# Mutating a nanobody against an RsiV family protein

The nanobody covers a surface made mostly of loops on its target, an RsiV family protein from Eubacteriales. Aromatic rings, prolines and a valine offer nonpolar contact there, beside a polar stretch that offers hydrogen bonds and charge. All structures and binding outcomes here are computed, with nothing measured by experiment.

Target sequence: QLNLPIFFKDSRYIRAISDNIKEQMRNQIKKDDTKSYFIDQDKDSPVKDFESINKYQDFYFNKNGNLVISFDEYEVAPGYMGAVEFVIPNKVIKRLR

Starting nanobody: QVQLQESGGGLVQPGGSLRLSCSASGSSLIIFSMGWYRQALGKQRELVANIFSNGRKVYIDSVKGRFTISRDNAKNMVYLQMNSLKPEDTAVYFCNADAIERGPTIKFGGYWGQGTQVTVSS

Computed backbone of the complex, before any changes:
């Protein structure tokens, strides 16, 4: 199985992608208040916030060549959100490849 | 394991009210989310309302202002007060819980009740 480090020379890709994903999550919640992700939670939440992907994160490239990060049910969101994906804009990662 | 038991469904006229109840039981579990889903005949199960451990509530647009979710942590109960019922609210209503099982590894689980029928006859 191919892992993310194969496609990147700079370890800063983890933070760049993770920050972009959190921005997308916040934008989705702003547009649709039925959306929930494990971000920006109260400090006493029993579920930890999503902070970053790791080098073993599920991913693929779509037909436009964009990186898509994939999360299983419960990984970053409560059960009613199911499994979720985020398309990463190329500008976020192009200088790190 | 979490066991969920719903009650409170029934037949009601348009404009009427029903209160659904769900009890949750289980050991070594932290329930961080409870909610209600519904499935009308021929349709997929859809979220109706959800309540998180911190009290934050989520409702789908079609029920806002009419339905209220609440919880009683002392009794491990969640409730759905359904007011101003419409024929389109007719469905089987399911209680759901998301939980973390404490143990050697943290495991997430989704748990469901058997469902309770709500029929709003016109």
């Amino acid at each position: 199985q191919l892992n993310l480090p194969i496609f990147f020379k700079d370890s800063r890709y983890i933070r760049a992608i993770s920050d972009n994903i959190k921005e997308q999550m916040r934008n989705q919640i702003k547009k649709d208040d039925t959306k929930s992700y494990f971000i920006d939670q109260d400090k006493d939440s029993p579920v930890k916030d999503f902070e970053s992907i790791n080098k073993y994160q599920d991913f693929y490239f779509n037909k436009n060549g964009n990186l898509v990060i994939s999360f299983d049910e419960y990984e970053v969101a409560p059960g009613y959100m199911g499994a979720v994906e985020f398309v990463i804009p190329n500008k976020v990662i192009k200088r790190l490849r | 394991q979490v066991q969920l038991q719903e009650s409170g469904g029934g037949l009601v006229q348009p404009g009427g009210s029903l209160r659904l109840s769900c009890s949750a039981s289980g050991s070594s579990l932290i329930i961080f989310s409870m909610g209600w889903y519904r499935q009308a005949l021929g349709k997929q199960r859809e979220l109706v309302a959800n309540i998180f451990s911190n009290g934050r509530k989520v409702y789908i647009d079609s029920v806002k202002g009419r339905f209220t979710i609440s919880r009683d942590n002392a009794k491990n109960m969640v409730y759905l007060q359904m007011n101003s019922l419409k024929p389109e609210d007719t469905a089987v209503y399911f209680c759901n819980a998301d939980a973390i099982e404490r143990g050697p590894t943290i495991k997430f689980g989704g748990y469901w009740g058997q469902g309770t029928q709500v029929t709003v006859s016109s």

Numbering runs sequentially along each chain, without an antibody scheme, and residues belong to the binder unless marked as the target's. In CDR1, I30 rests on target P46, and F32 on target F38, V47 and Y74. In CDR2, N54 and R56 hydrogen bond to target D42 and S36 respectively, while D98 in CDR3 bonds to target Y74. Framework residues Y37 and L47 meet target Y80, and K64 forms a salt bridge with target D33. Each mutant is made from the running best, initially this design, and compared with it.

1. The first mutant combines R102P, F108W and G109R in CDR3. R102 has no stable contact, F108 lies against target V47 and Y74, and G109 grazes target Y74. Predicted affinity is up, and all three mutations are carried forward. W108 keeps its predecessor's partners and adds target F38, while P102 and R109 gain nothing. F32 and G110 lose, respectively, their packing and backbone hydrogen bond with target Y74. The larger indole plausibly covers the nonpolar patch better, although its contribution is not isolated.

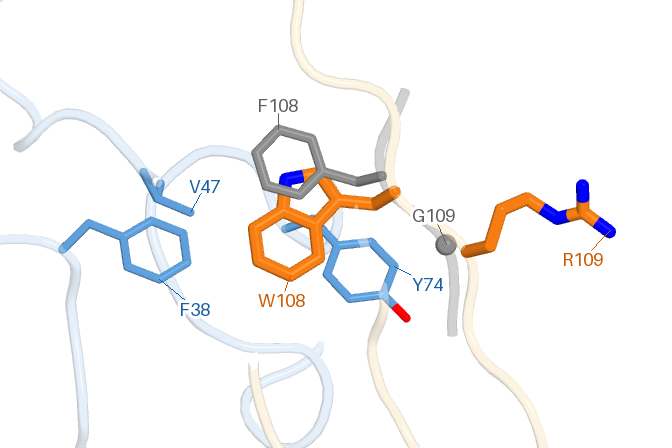
F108W and G109R beside target F38, V47 and Y74, with old side chains gray, new ones orange and target residues blue. The close-ups each come from a single predicted structure, whose polar contacts are dashed; the description keeps to bonds found in a majority of the models.

2. Next come F52L and S53L in CDR2, with T105I in CDR3. F52 sits against target P78 and Y80, whereas S53 and T105 have no steady partner. Predicted binding goes up, and this mutant becomes the running best. L52 retains only target P78, L53 reaches target P46, and I105 stays clear. F32 gains target P78 and R56 bonds to the backbone of target D33, while hydrogen bonds from N54 to target D42 and from D98 to target G79 disappear. Added nonpolar contact with the prolines may outweigh those losses.

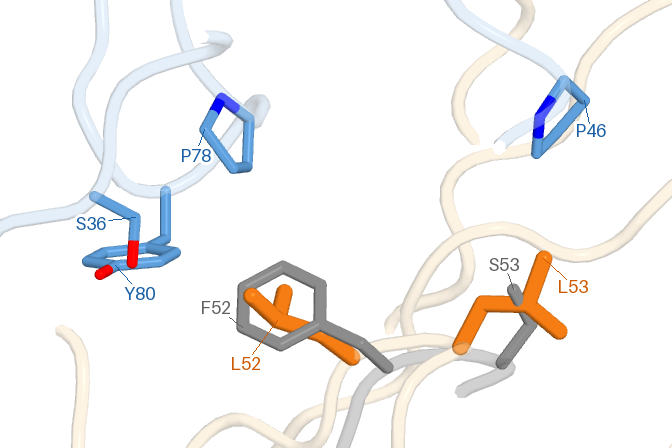
F52L and S53L near target S36, P46, P78 and Y80.

3. F32L, V58L and R109V alter one residue in each CDR. F32 nestles among target F38, P46, V47 and P78, V58 contacts target T34 and Y80, and R109 brushes target Y74. This variant is expected to bind far more weakly than the running best and is dropped. It cannot be placed reliably on the target, so its contacts are unknown. Losing the ring at 32 or crowding position 58 could be responsible.

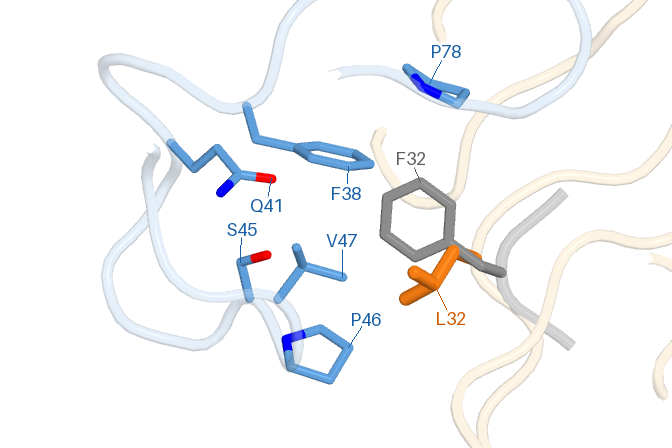
F32L among target F38, P46, V47 and P78.

4. F32H changes only that CDR1 phenylalanine, with its contacts to target F38, P46, V47 and P78. Predicted affinity is flat, so F32 stays. H32 makes only light contact with target F38, P46 and V47. A smaller, more polar ring seems adequate here, though the contacts do not explain why looser packing costs so little.

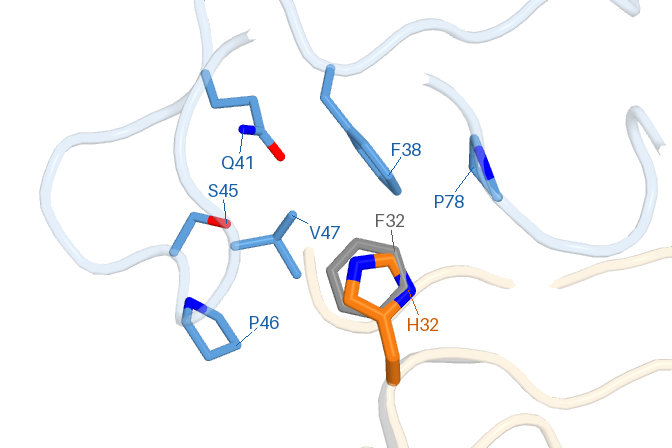
F32H among target F38, P46, V47 and P78.

5. L53V shortens the CDR2 side chain resting on target P46. Modelled binding stays put, and L53 is retained. Valine reaches the same proline, which suggests that either aliphatic side chain supplies enough nonpolar surface for its ring.

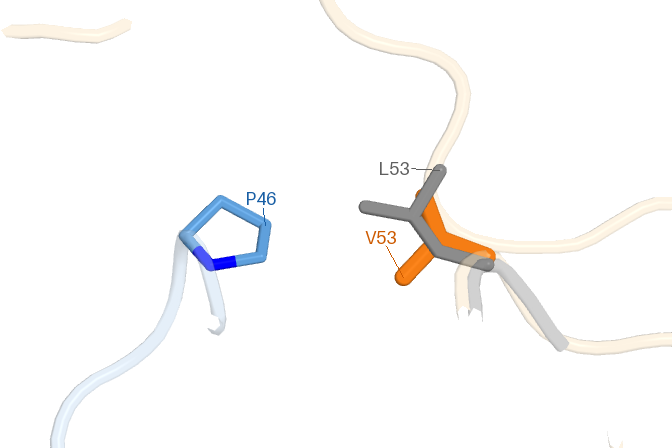
L53V beside target P46.

6. R56P in CDR2 is combined with I100Q and G110A in CDR3. R56 hydrogen bonds to target S36 and the backbone of target D33 and K35, I100 leans on target P46, and G110 skims target Y74. The variant is predicted to show much weaker binding than the running best and is discarded. No dependable bound arrangement emerges. Proline cannot donate arginine's hydrogen bonds, and glutamine brings a polar amide to a nonpolar contact, so either may contribute.

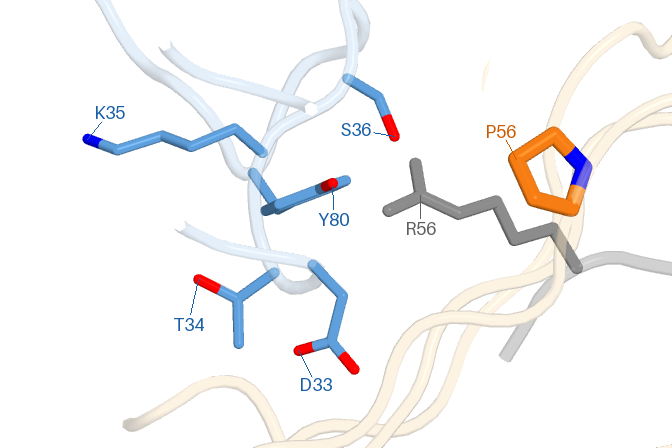
R56P near target D33, K35 and S36.

7. This mutant carries R56K, Y59S and G110L. R56 bonds to target D33, K35 and S36, while Y59 in CDR2 and G110 lightly touch target T34 and Y74 respectively. Computed affinity is level, and the running best stands. K56 preserves the hydrogen bonds, S59 and L110 remain marginal, and L52 gains target Y80. Lysine's ammonium group appears able to replace arginine as a donor to this loop.

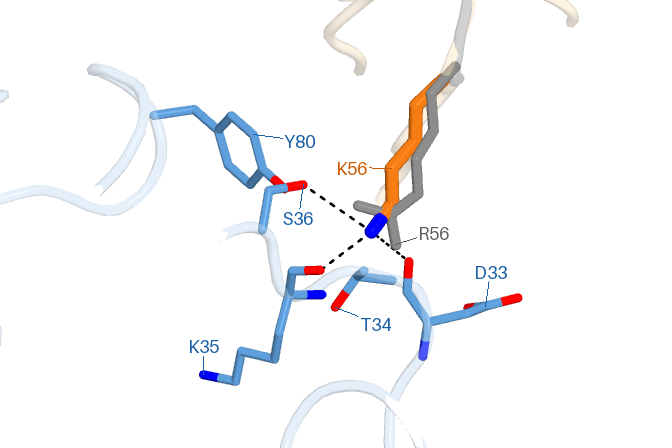
R56K near target D33, K35, S36 and Y80.

8. R56K is now made alone, replacing the arginine that bonds to target S36 and the backbone of target D33 and K35. Predicted binding rises, and K56 joins the running best. Lysine keeps the bonds to target K35 and S36 but lets go of target D33, and L52 again gains target Y80. The slimmer side chain may help CDR2 settle against the target. The comparison also suggests that Y59S, G110L or both offset this benefit in mutant 7, for reasons the contacts leave unclear.

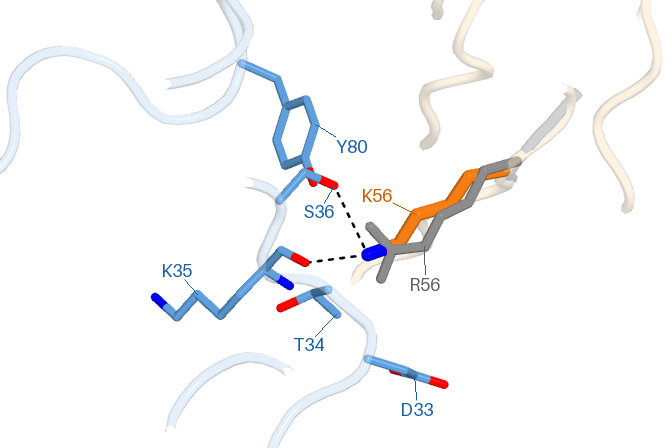
R56K with target residues D33 to S36 and Y80.

9. L52T, K56R and I100L are made together. L52 lies on target P78 and Y80, K56 bonds to target K35 and S36, and I100 meets target P46. The variant is expected to bind far less well than the running best and is set aside. Its position on the target is uncertain. Arginine at 56 supports a defined complex in earlier designs, so suspicion falls more on the small, polar threonine or the altered branching at 100.

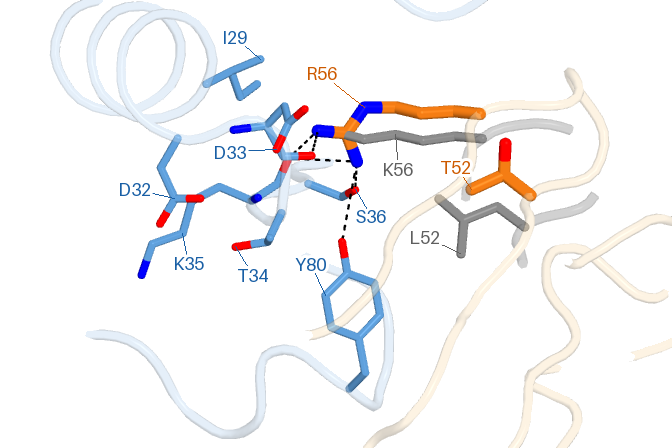
K56R and L52T near target D33, K35, S36 and Y80.

10. K107I replaces a CDR3 lysine that has no lasting contact with the target. Predicted affinity is essentially unchanged, and K107 remains. Isoleucine finds no partner either, so charge and hydrophobicity here probably matter little to the interface.

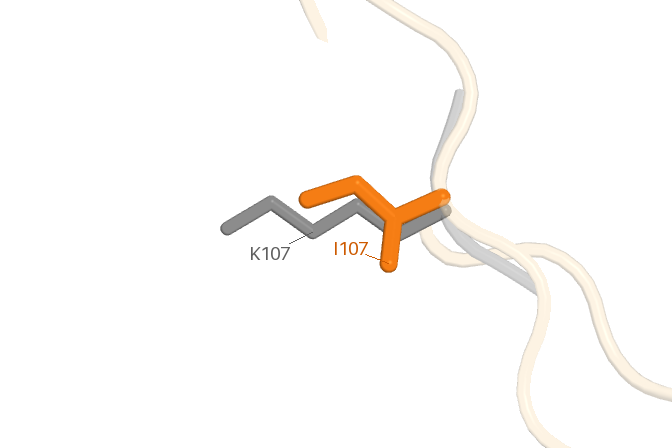
K107I, with no target residue close enough to be drawn.

11. The next mutant joins I30W, V58L and R109I. I30 contacts target P46, V58 fits against target T34 and Y80, and R109 just reaches target Y74. Predicted binding falls sharply, and none of the mutations is kept. There is no trustworthy complex to inspect. V58L and a branched nonpolar residue at 109 also occur in mutant 3, making both suspect, but a bulky tryptophan at 30 could be disruptive too.

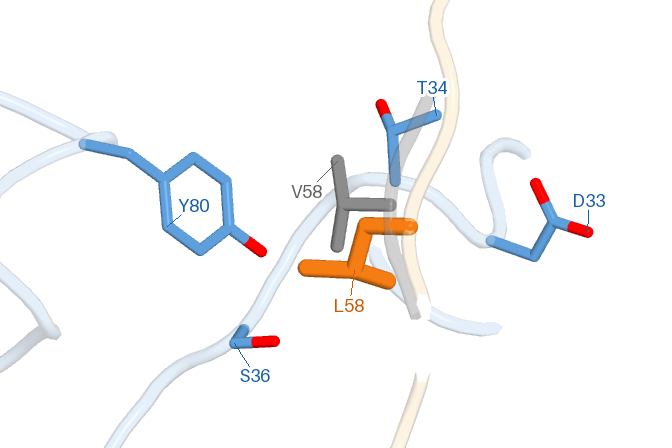
V58L near target D33, T34, S36 and Y80.

12. L52I is combined with Y59N and G110H. L52 spans target P78 and Y80, while Y59 and G110 graze target T34 and Y74 respectively. The variant is predicted to bind much more weakly than the running best and is dropped. I52 holds target P78 but loses target Y80, N59 remains peripheral, and H110 hydrogen bonds to target Y74. Branching close to the backbone may suit position 52 poorly, although these modest contact changes do not explain so large a decline.

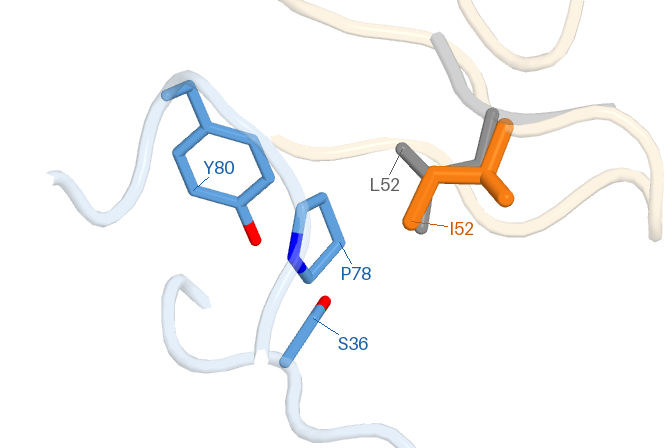
L52I beside target S36, P78 and Y80.

13. F32Y, Y59H and I100W follow. F32 contacts target F38, P46, V47 and P78, Y59 brushes target T34, and I100 rests on target P46. Computed affinity is down, so the running best is unchanged. Y32 gains a hydrogen bond to target Q41 but loses target P46. H59 and W100 keep the old contacts, while L52 loses target Y80. Extra bulk at 32 and 100 may shift the binder enough to loosen its packing.

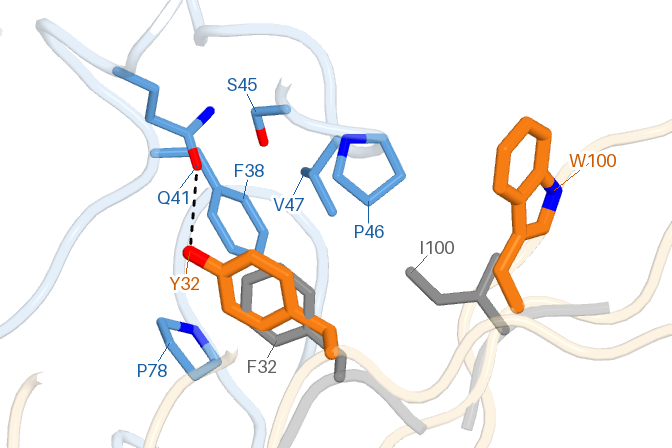
F32Y and I100W among target F38, Q41, P46, V47 and P78.

14. I106V trims a CDR3 residue in glancing contact with target P46. Predicted binding holds steady, and I106 is kept. Valine touches the proline just as lightly, so the missing carbon probably contributes little.

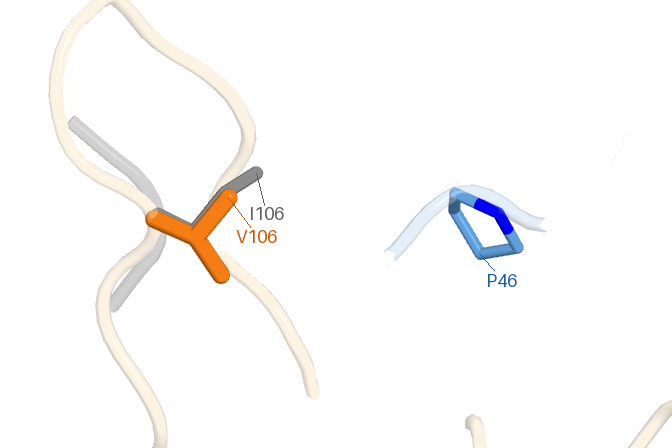
I106V near target P46.

15. This mutant introduces L52E, K56Q and G110K. L52 covers target P78 and Y80, K56 bonds to target K35 and S36, and G110 skims target Y74. The variant is expected to show weaker binding than the running best and is not retained. E52 only grazes target S36 and P78, Q56 loses the hydrogen bonds, and F32 parts from target P78. K110 forms a salt bridge with target E73 and a hydrogen bond to target Y74, which apparently cannot repay the losses around CDR2.

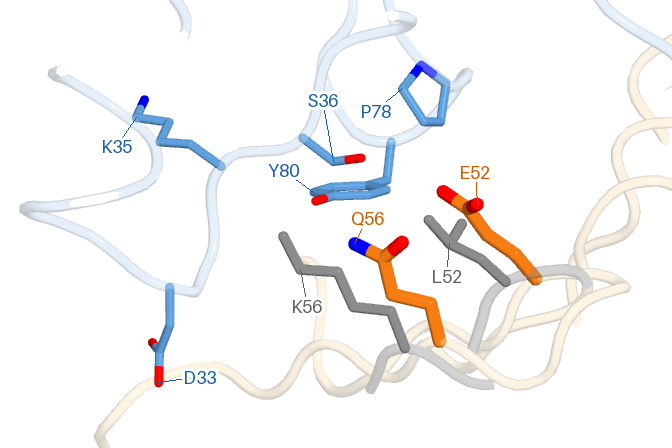
L52E and K56Q near target K35, S36, P78 and Y80.

16. G110E adds an acidic side chain where glycine makes faint contact with target Y74. Predicted affinity is flat, and G110 stays. The new carboxylate lies near the like charge of target E73 without evident penalty, perhaps because water screens the repulsion at this edge of the interface.

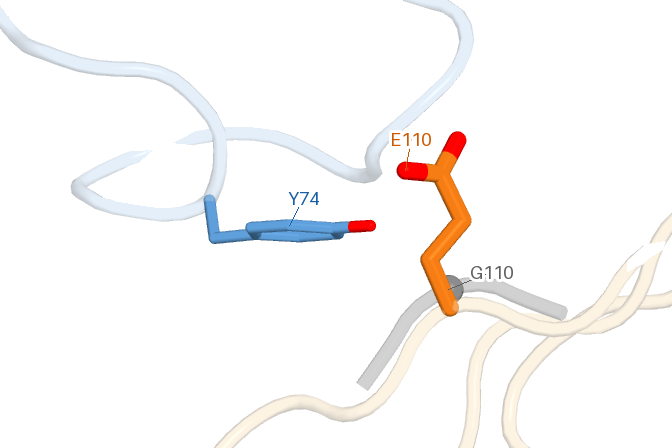
G110E beside target Y74.

17. A99Y, I100V and I106P all fall in CDR3. A99 has no steady partner, I100 lies against target P46, and I106 brushes the same proline. Modelled binding drops steeply, and the mutant is discarded. No reliable placement is found. A large ring at 99 or a backbone-restricting proline at 106 could reshape the loop, and valine offers less surface at 100, but these effects cannot be separated.

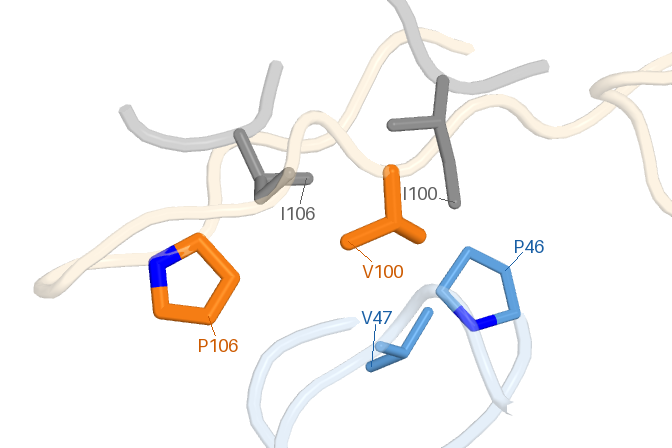
I100V and I106P near target P46 and V47.

18. F32L, L52V and D98E each alter a contact residue. F32 meets target F38, P46, V47 and P78, L52 meets target P78 and Y80, and D98 both presses against and hydrogen bonds to target Y74. The variant is predicted to bind far more weakly than the running best and is dropped. Its bound geometry is unresolved. Each mutation preserves broad chemical character, so the result suggests that shape and reach matter at one or more of these positions.

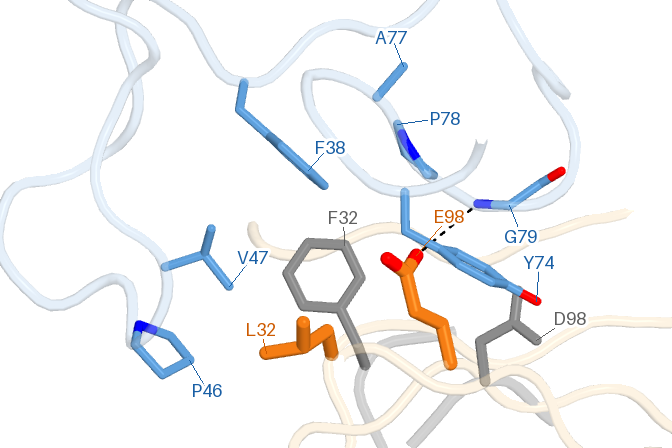
F32L and D98E among target F38, P46, V47, Y74 and P78.

The overall best is mutant 8, which carries F52L, S53L, R56K, R102P, T105I, F108W and G109R. It is predicted to bind far better than the starting nanobody, and its interface is modelled with confidence.

Final nanobody: QVQLQESGGGLVQPGGSLRLSCSASGSSLIIFSMGWYRQALGKQRELVANILLNGKKVYIDSVKGRFTISRDNAKNMVYLQMNSLKPEDTAVYFCNADAIEPGPIIKWRGYWGQGTQVTVSS

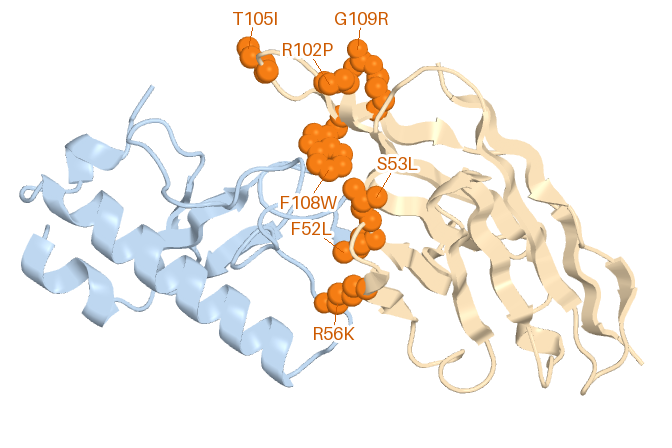
The final complex, with the target pale blue, the binder pale orange and side chains that differ from the start as orange spheres.

The predictions favor a binder that covers this target's rings with closely fitted nonpolar side chains. Aromatic residues at 32 and 108 cover target F38 and V47, with histidine tolerated at 32. Aliphatic residues at 30, 53 and 100 surround target P46, and valine serves about as well as leucine at 53. Leucine at 52 spans target P78 and Y80, with L47, N50 and V58 also meeting that tyrosine. Among polar contacts, lysine is favored over arginine at 56 for bonding to target K35 and S36, the only gain traced to a single mutation. D98 holds target Y74, and K64 pairs with target D33.

The predictions disfavor combinations that put polar or beta-branched residues at 52, remove the positive donor at 56, enlarge V58 or replace I100, although none of these changes is tested alone. The single mutations at 106, 107 and 110 make little predicted difference, and new polar contacts at the rim do not appear to compensate for lost packing on target P46, P78 and Y80.